User: The target is a cyanobacterial transposase IS204/IS1001/IS1096/IS1165 DDE domain-containing protein.

Target sequence: MLKQQPESMRAKVKEVSVDMWGGFKKVIREVFPNALIVIDRFHVMKLVNSSLNQLRLKLELKGLKNRCLLLKNYVDLTPEERSDLKLLLKASPCLSIAYELKEELRDIYESSTTVLMGMRRLKKWLNSALIVFGKTAQTLKHHLPDICHYFINRTTSGVMEGLNNRIKLILRQSYGFKNFEMMREKLLACLSL

Starting minibinder sequence: NEEEKEELADLLENMLGTAIDSYFAVDHAYEEEGMDEEEYKEFDKFFSELIEKLEKKLREVLA

Modelled complex:
């Protein structure tokens, strides 16, 4: 007689950090009834950086140099790179605003000292982002509560080593599986290990 | 004891997550479903104060 996975073991999983896969949130809550679902800052920044890079390409601002100028944190640029960036941003007011919004988002994550401060700053930031980032900002708006859950503990995918990575892998692989019970069994097996 | 502190922290984390969700549900009701501006301001104040109190308590428990 096989023992069922105990609900108390699943209840001990306190936080699950996920990509913006809206279709699996319900499954995660059924398997991990007490887990806080978080979309961490790195997944949000990745989506915004991808959108900024697509704007660069649409403006035909080609080359690895231009990509690096836009996607590196401003504080990590040399004085020469900052001068080159300033010239690049003159190519379009939209590009300049998008770059400033990317830098503001990073600052919101780094300088917000309370949950409420982070929430209000992200809410305000999103109003501007909806104008500039279009569909990307609509996706962020849809997930804004889970994005703001990050501020509770500031947990990232790199902090919860093997277990979180295995959970994320199972969830990504299960995108091709439409059988909820198979996905549940894989997640429960991951916890047993 | 430490086990009771861990259980309280878990409860506070979940309550804080729910309060965040409720805050944005109120925003949705105001922006998309015609909630009255005075009612919105009351809910915004209520959930903002709740979030602050829950965070304060959580940080005290985790300290």
């Amino acid at each position: 007689m096989l023992k069922q996975q105990p609900e108390s073991m699943r209840a001990k999983v306190k936080e699950v950090s996920v990509d913006m896969w809206g279709g699996f949130k319900k499954v995660i809550r059924e398997v991990f009834p007490n887990a806080l679902i978080v979309i961490d800052r790195f997944h949000v920044m990745k989506l915004v950086n991808s959108s900024l890079n697509q704007l660069r390409l649409k403006l035909e601002l080609k080359g690895l140099k231009n990509r690096c100028l836009l996607l590196k944190n401003y504080v990590d640029l040399t004085p020469e790179e900052r001068s080159d960036l300033k010239l690049l941003l003159k190519a379009s007011p939209c590009l300049s605003i998008a770059y400033e919004l990317k830098e503001e988002l990073r600052d919101i994550y780094e300088s917000s000292t309370t949950v409420l401060m982070g929430m209000r700053r992200l809410k305000k930031w999103l109003n501007s982002a909806l104008i500039v980032f279009g569909k990307t900002a609509q996706t962020l708006k849809h997930h804004l509560p889970d994005i703001c859950h990050y501020f509770i503990n500031r947990t990232t995918s790199g902090v919860m080593e093997g277990l979180n990575n295995r959970i994320k892998l199972i969830l990504r692989q299960s995108y091709g599986f439409k059988n909820f019970e198979m996905m549940r069994e894989k997640l429960l097996a991951c916890l047993s290990l | 004891n430490e086990e009771e502190k861990e259980e309280l922290a878990d409860l506070l984390e979940n309550m804080l997550g729910t309060a965040i969700d409720s805050y944005f549900a109120v925003d949705h009701a105001y922006e998309e479903e015609g909630m009255d501006e005075e009612e919105y301001k009351e809910f915004d104040k209520f959930f903002s104060e709740l979030i602050e109190k829950l965070e304060k308590k959580l940080r005290e428990v985790l300290a």

Advisor: All structures and binding effects here are model predictions, so experiments could show something different.

User: What happens on changing the binder's Asn14 to Gln?

Advisor: Predicted binding is essentially unchanged. Both amides hydrogen-bond from the first helix to the backbone of the target's Asn34, so the extra methylene appears to be tolerated. The starting design remains the baseline.

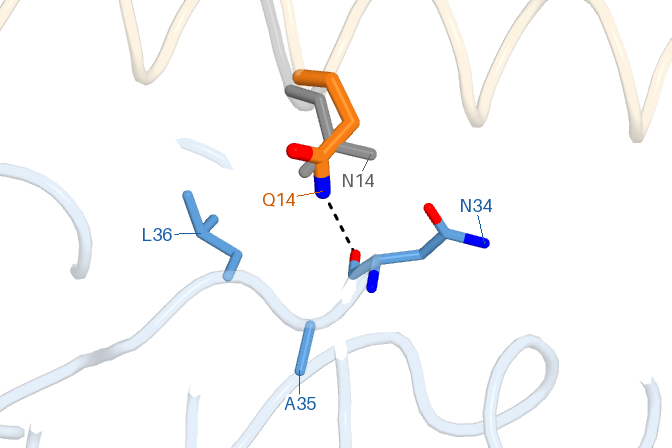
Asn14 to Gln near the target's Asn34, Ala35 and Leu36, with the old side chain gray, the new one orange and target residues blue. Each close-up shows one of several predicted models, with close polar atoms joined by dashes; the text goes by what most predictions agree on, which may be fewer bonds.

User: What about Asp10 to Asn?

Advisor: Predicted affinity increases, and this mutant becomes the baseline. Asp10, on the first helix, rests against the target's Lys14 and forms a salt bridge with it. Neutral Asn keeps the packing without the bridge. These contacts don't explain the gain, but they suggest the charge pair is dispensable.

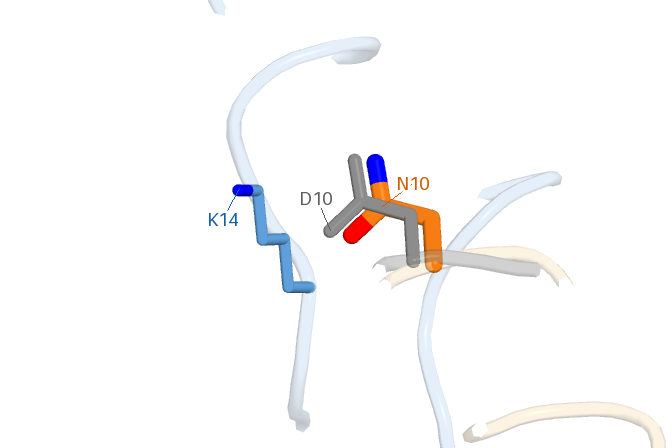
Asp10 to Asn beside the target's Lys14.

User: And Arg59 to Ser, on the second helix?

Advisor: This is predicted to destabilize the complex, so Arg stays. Its long side chain donates a hydrogen bond to the backbone of the target's Ile152. Ser is probably too short to bridge that gap and makes no lasting contact.

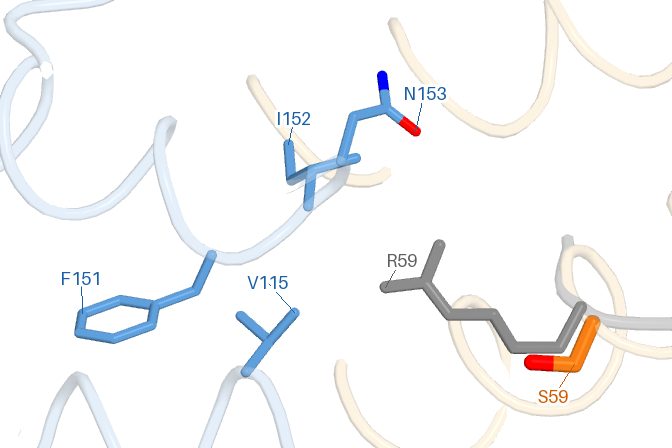
Arg59 to Ser near the target's Val115, Phe151, Ile152 and Asn153.

User: How does Glu49 to Asp fare?

Advisor: Predicted affinity hardly moves, and the baseline stands. Neither residue at this second-helix position holds a contact with the target, and the change preserves the charge.

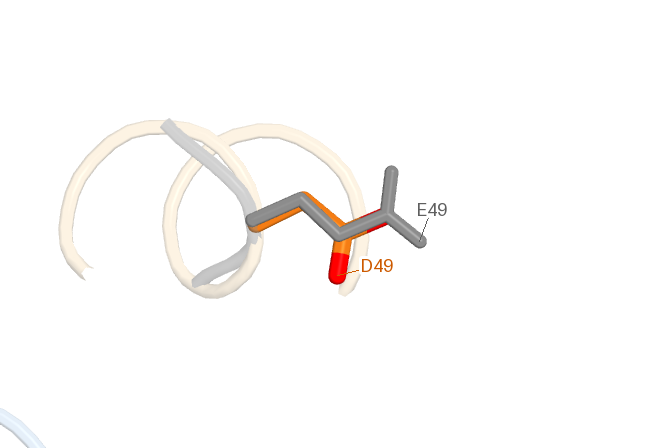
Glu49 to Asp, with no target residue near enough to draw.

User: Suppose Ser48 to Gly is combined with Glu55 to Val.

Advisor: Predicted binding is far weaker, and both changes are dropped. In the baseline's second helix, Ser48 touches the target's Leu116 and hydrogen-bonds to Arg120, while Glu55 lies against Thr114 and Val115 and accepts a hydrogen bond from the Val115 backbone. The mutant cannot be placed reliably, so its contacts are unknown. Neither new side chain can hydrogen-bond, and Gly tends to loosen helices, but this pair cannot show which change matters more.

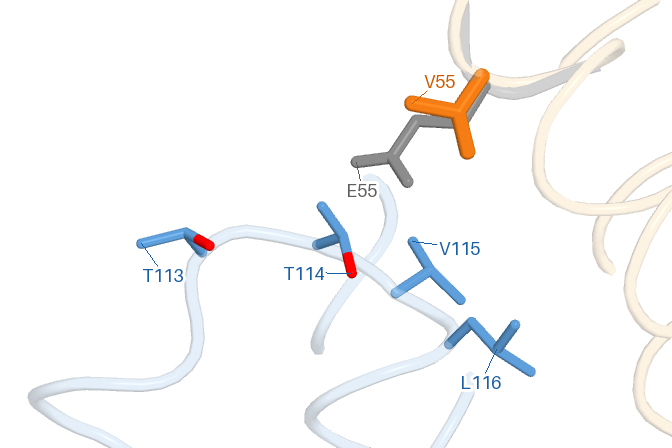
Glu55 to Val, overlaid on the baseline's pose, near the target's Thr113, Thr114, Val115 and Leu116.

User: What does Ser48 to Tyr do?

Advisor: Predicted affinity decreases, so Ser is kept. Tyr packs against the target's Leu116 and Arg120, but the hydrogen bond to Arg120 disappears, as does the salt bridge from the binder's Asp44 to that arginine. The binder's Tyr23 gains a hydrogen bond to the target's Lys123, apparently too little to compensate. The bulky ring may push Arg120 away from its polar partners.

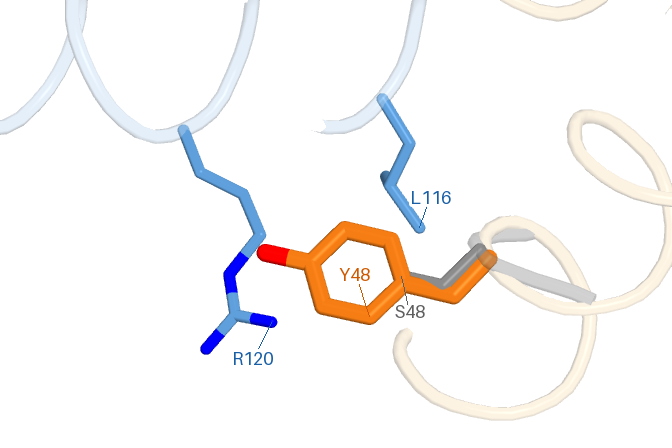
Ser48 to Tyr beside the target's Leu116 and Arg120.

User: How about Glu31 to Asn, on the first helix?

Advisor: The change is predicted to stabilize the complex and joins the baseline. Glu31 forms a salt bridge with the target's Lys141. Asn has no persistent target contact, and the binder's neighboring Glu32 takes over the bridge. One acid may be enough here, although that swap does not clearly account for the gain.

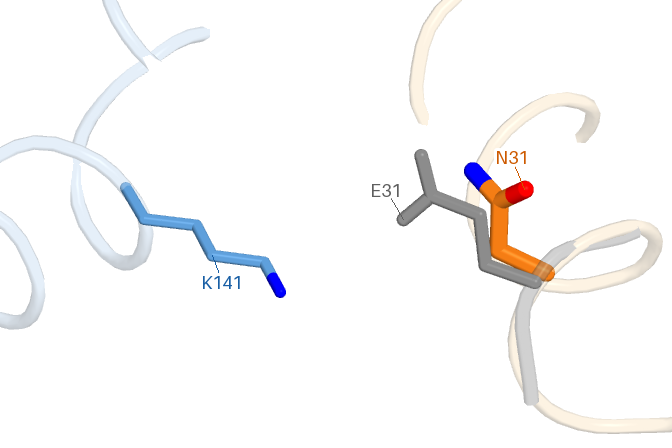
Glu31 to Asn near the target's Lys141.

User: What comes of Glu13 to Arg together with Glu52 to Leu?

Advisor: Predicted binding is stronger, and both changes are carried forward. On the first helix, Arg13 packs against the target's Ile152 and hydrogen-bonds to Asn153, just as Glu did. On the second, Leu52 takes Glu's place against the target's Leu116. A nonpolar partner plausibly suits that leucine better, but neither change is tested alone, so neither can take the credit.

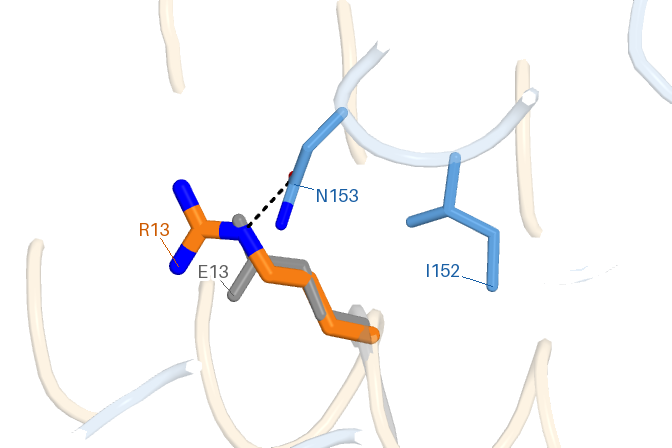
Glu13 to Arg beside the target's Ile152 and Asn153.

User: What is the effect of Arg59 to Ile?

Advisor: Predicted binding weakens, leaving the baseline as it is. Arg59 now hydrogen-bonds to the backbone of both Phe151 and Ile152 on the target. Ile has no side-chain donor and loses steady contact. Together with Ser, this suggests the position needs both reach and a hydrogen-bond donor.

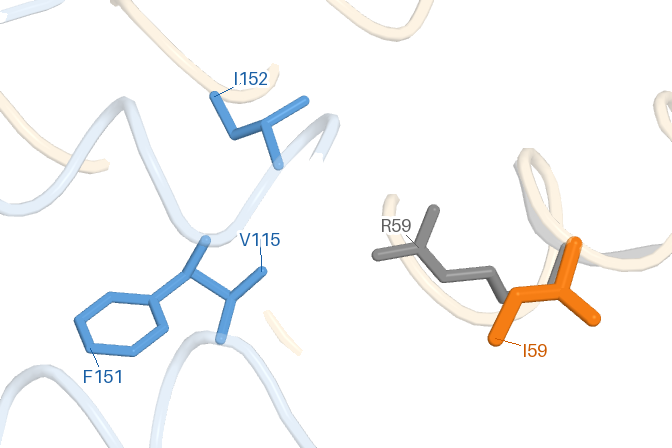
Arg59 to Ile near the target's Val115, Phe151 and Ile152.

User: And Asp27 to Ala?

Advisor: It is predicted to destabilize the complex and is not adopted. Asp27, on the first helix, both packs against the target's Lys123 and pairs with its charge. Ala only grazes the lysine, so either loss could be responsible.

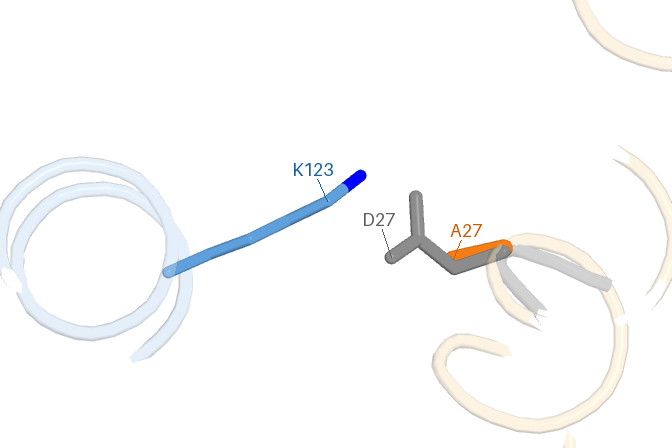
Asp27 to Ala beside the target's Lys123.

User: Does Leu16 to Ile make a difference?

Advisor: Predicted affinity is about the same, so Leu remains. Both isomers pack from the first helix against the target's Ile152. Elsewhere, the binder's Glu6 gains a salt bridge to the target's Lys14, while Arg13 comes near that like charge. The binder's Ile51 loses contact with the target's Leu116, and Arg59 loses its bond to Phe151. These shifts may roughly cancel.

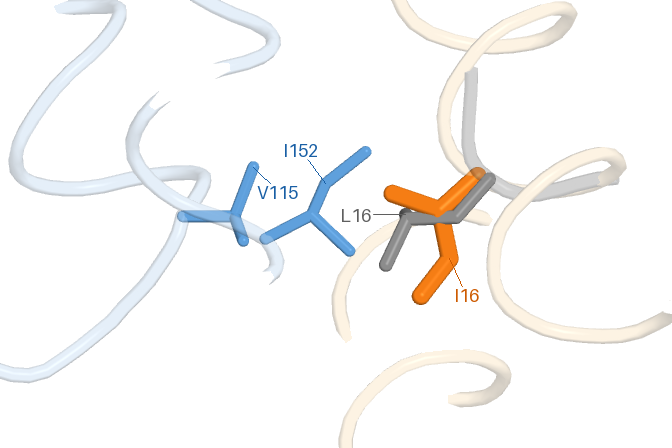
Leu16 to Ile near the target's Val115 and Ile152.

User: What about Asp27 to Tyr?

Advisor: There is no clear change in predicted binding, and the baseline keeps Asp. Tyr gives up the salt bridge but still lies against the target's Lys123, which also gains a hydrogen bond from the binder's Tyr23 and packing from Phe24. Compared with Ala, this suggests that fuller contact around the lysine can substitute for the charge pair.

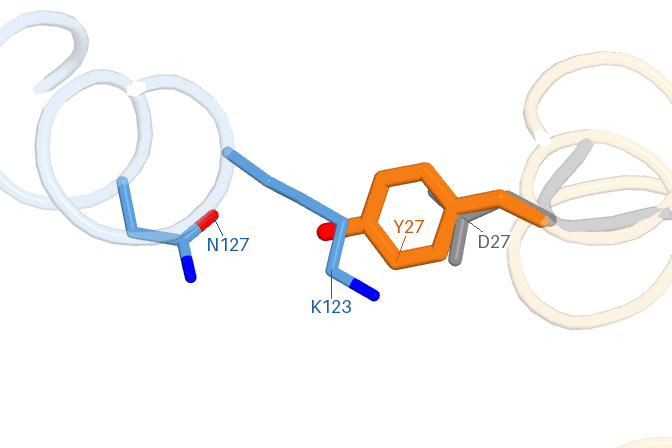
Asp27 to Tyr near the target's Lys123 and Asn127.

User: How does Leu16 to Val compare?

Advisor: Predicted affinity falls, and the mutant is set aside. Val touches the target's Val115 as well as Ile152, but the binder's Asp27 stops packing against Lys123 and its Ile51 against Leu116. Since Ile is tolerated, smaller size seems a likelier cause than branching near the backbone, perhaps by changing how the binder sits.

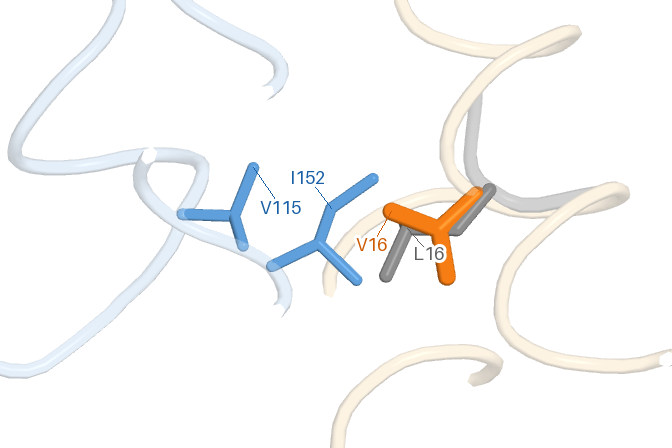
Leu16 to Val near the target's Val115 and Ile152.

User: What happens with Glu55 to Ile?

Advisor: The change is predicted to destabilize the complex severely, so Glu stays. No dependable bound arrangement emerges for the mutant. Glu55 lies against the target's Thr114 and Val115, and its carboxylate can cap the exposed backbone NH of Val115 at the start of a helix. Ile cannot, which may explain the loss and suggests that Val55 could have been enough to harm the earlier double mutant.

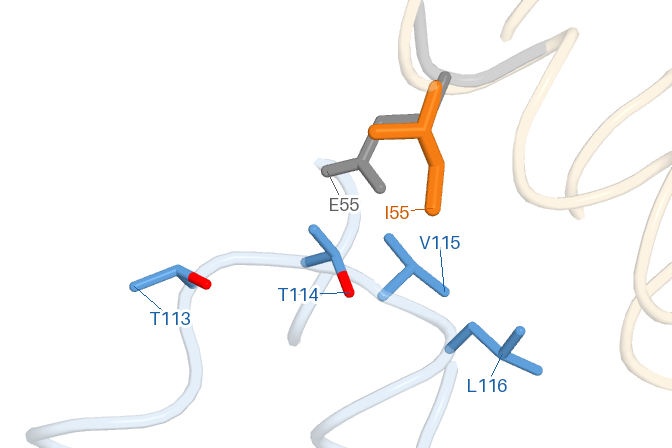
Glu55 to Ile, overlaid on the baseline's pose, near the target's Thr113, Thr114, Val115 and Leu116.

User: And Glu32 to Tyr with Arg59 to Phe?

Advisor: Predicted affinity decreases sharply, and neither change is kept. Glu32 only brushes the target's Lys141 in this baseline, whereas Tyr hydrogen-bonds to it. Phe59 loses Arg's bonds to the target's Phe151 and Ile152 backbone without finding another steady contact, and the binder's Asp27 no longer packs against Lys123. Losing Arg probably contributes, as with Ser and Ile, but the larger drop cannot be assigned to either change alone.

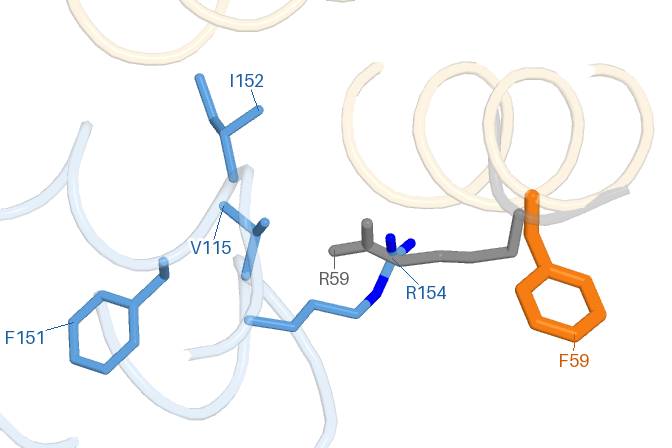
Arg59 to Phe near the target's Val115, Phe151, Ile152 and Arg154.

User: Which design is best overall, and what does this target want?

Advisor: The best carries Asp10 to Asn, Glu13 to Arg, Glu31 to Asn and Glu52 to Leu. Its predicted binding is far stronger than the starting design's, and its interface is modelled with confidence.

Final sequence: NEEEKEELANLLRNMLGTAIDSYFAVDHAYNEEGMDEEEYKEFDKFFSELILKLEKKLREVLA

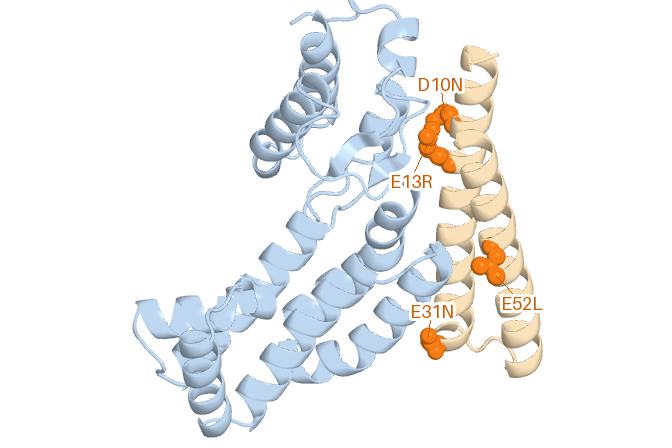
The final complex, with the target pale blue, the binder pale orange and side chains that differ from the start as orange spheres.

The predictions favor a nonpolar center with polar anchors around it. The binder's Ile20, Tyr23, Phe24 and Ile51, none of them varied here, cover a target patch that includes Val115, Met119, Cys148 and Ile152. Beside them, position 16 suits Leu or Ile rather than the smaller Val.

Among the binder's anchors, the predictions favor Glu55 accepting a hydrogen bond from the target's Val115 backbone, and Arg59 donating to the backbone of Phe151 and Ile152. Small, polar Ser48 lets the target's Arg120 bond to both it and the binder's Asp44. Position 27 wants substantial contact with the target's Lys123, which Asp or Tyr supplies.

At the binder's edges, neutral Asn is favored over the original acids at 10 and 31, and Arg13 with Leu52 is favored as a pair. The changes to avoid are nonpolar residues at 55, short or nonpolar ones at 59, a bulky ring at 48 and Ala at 27.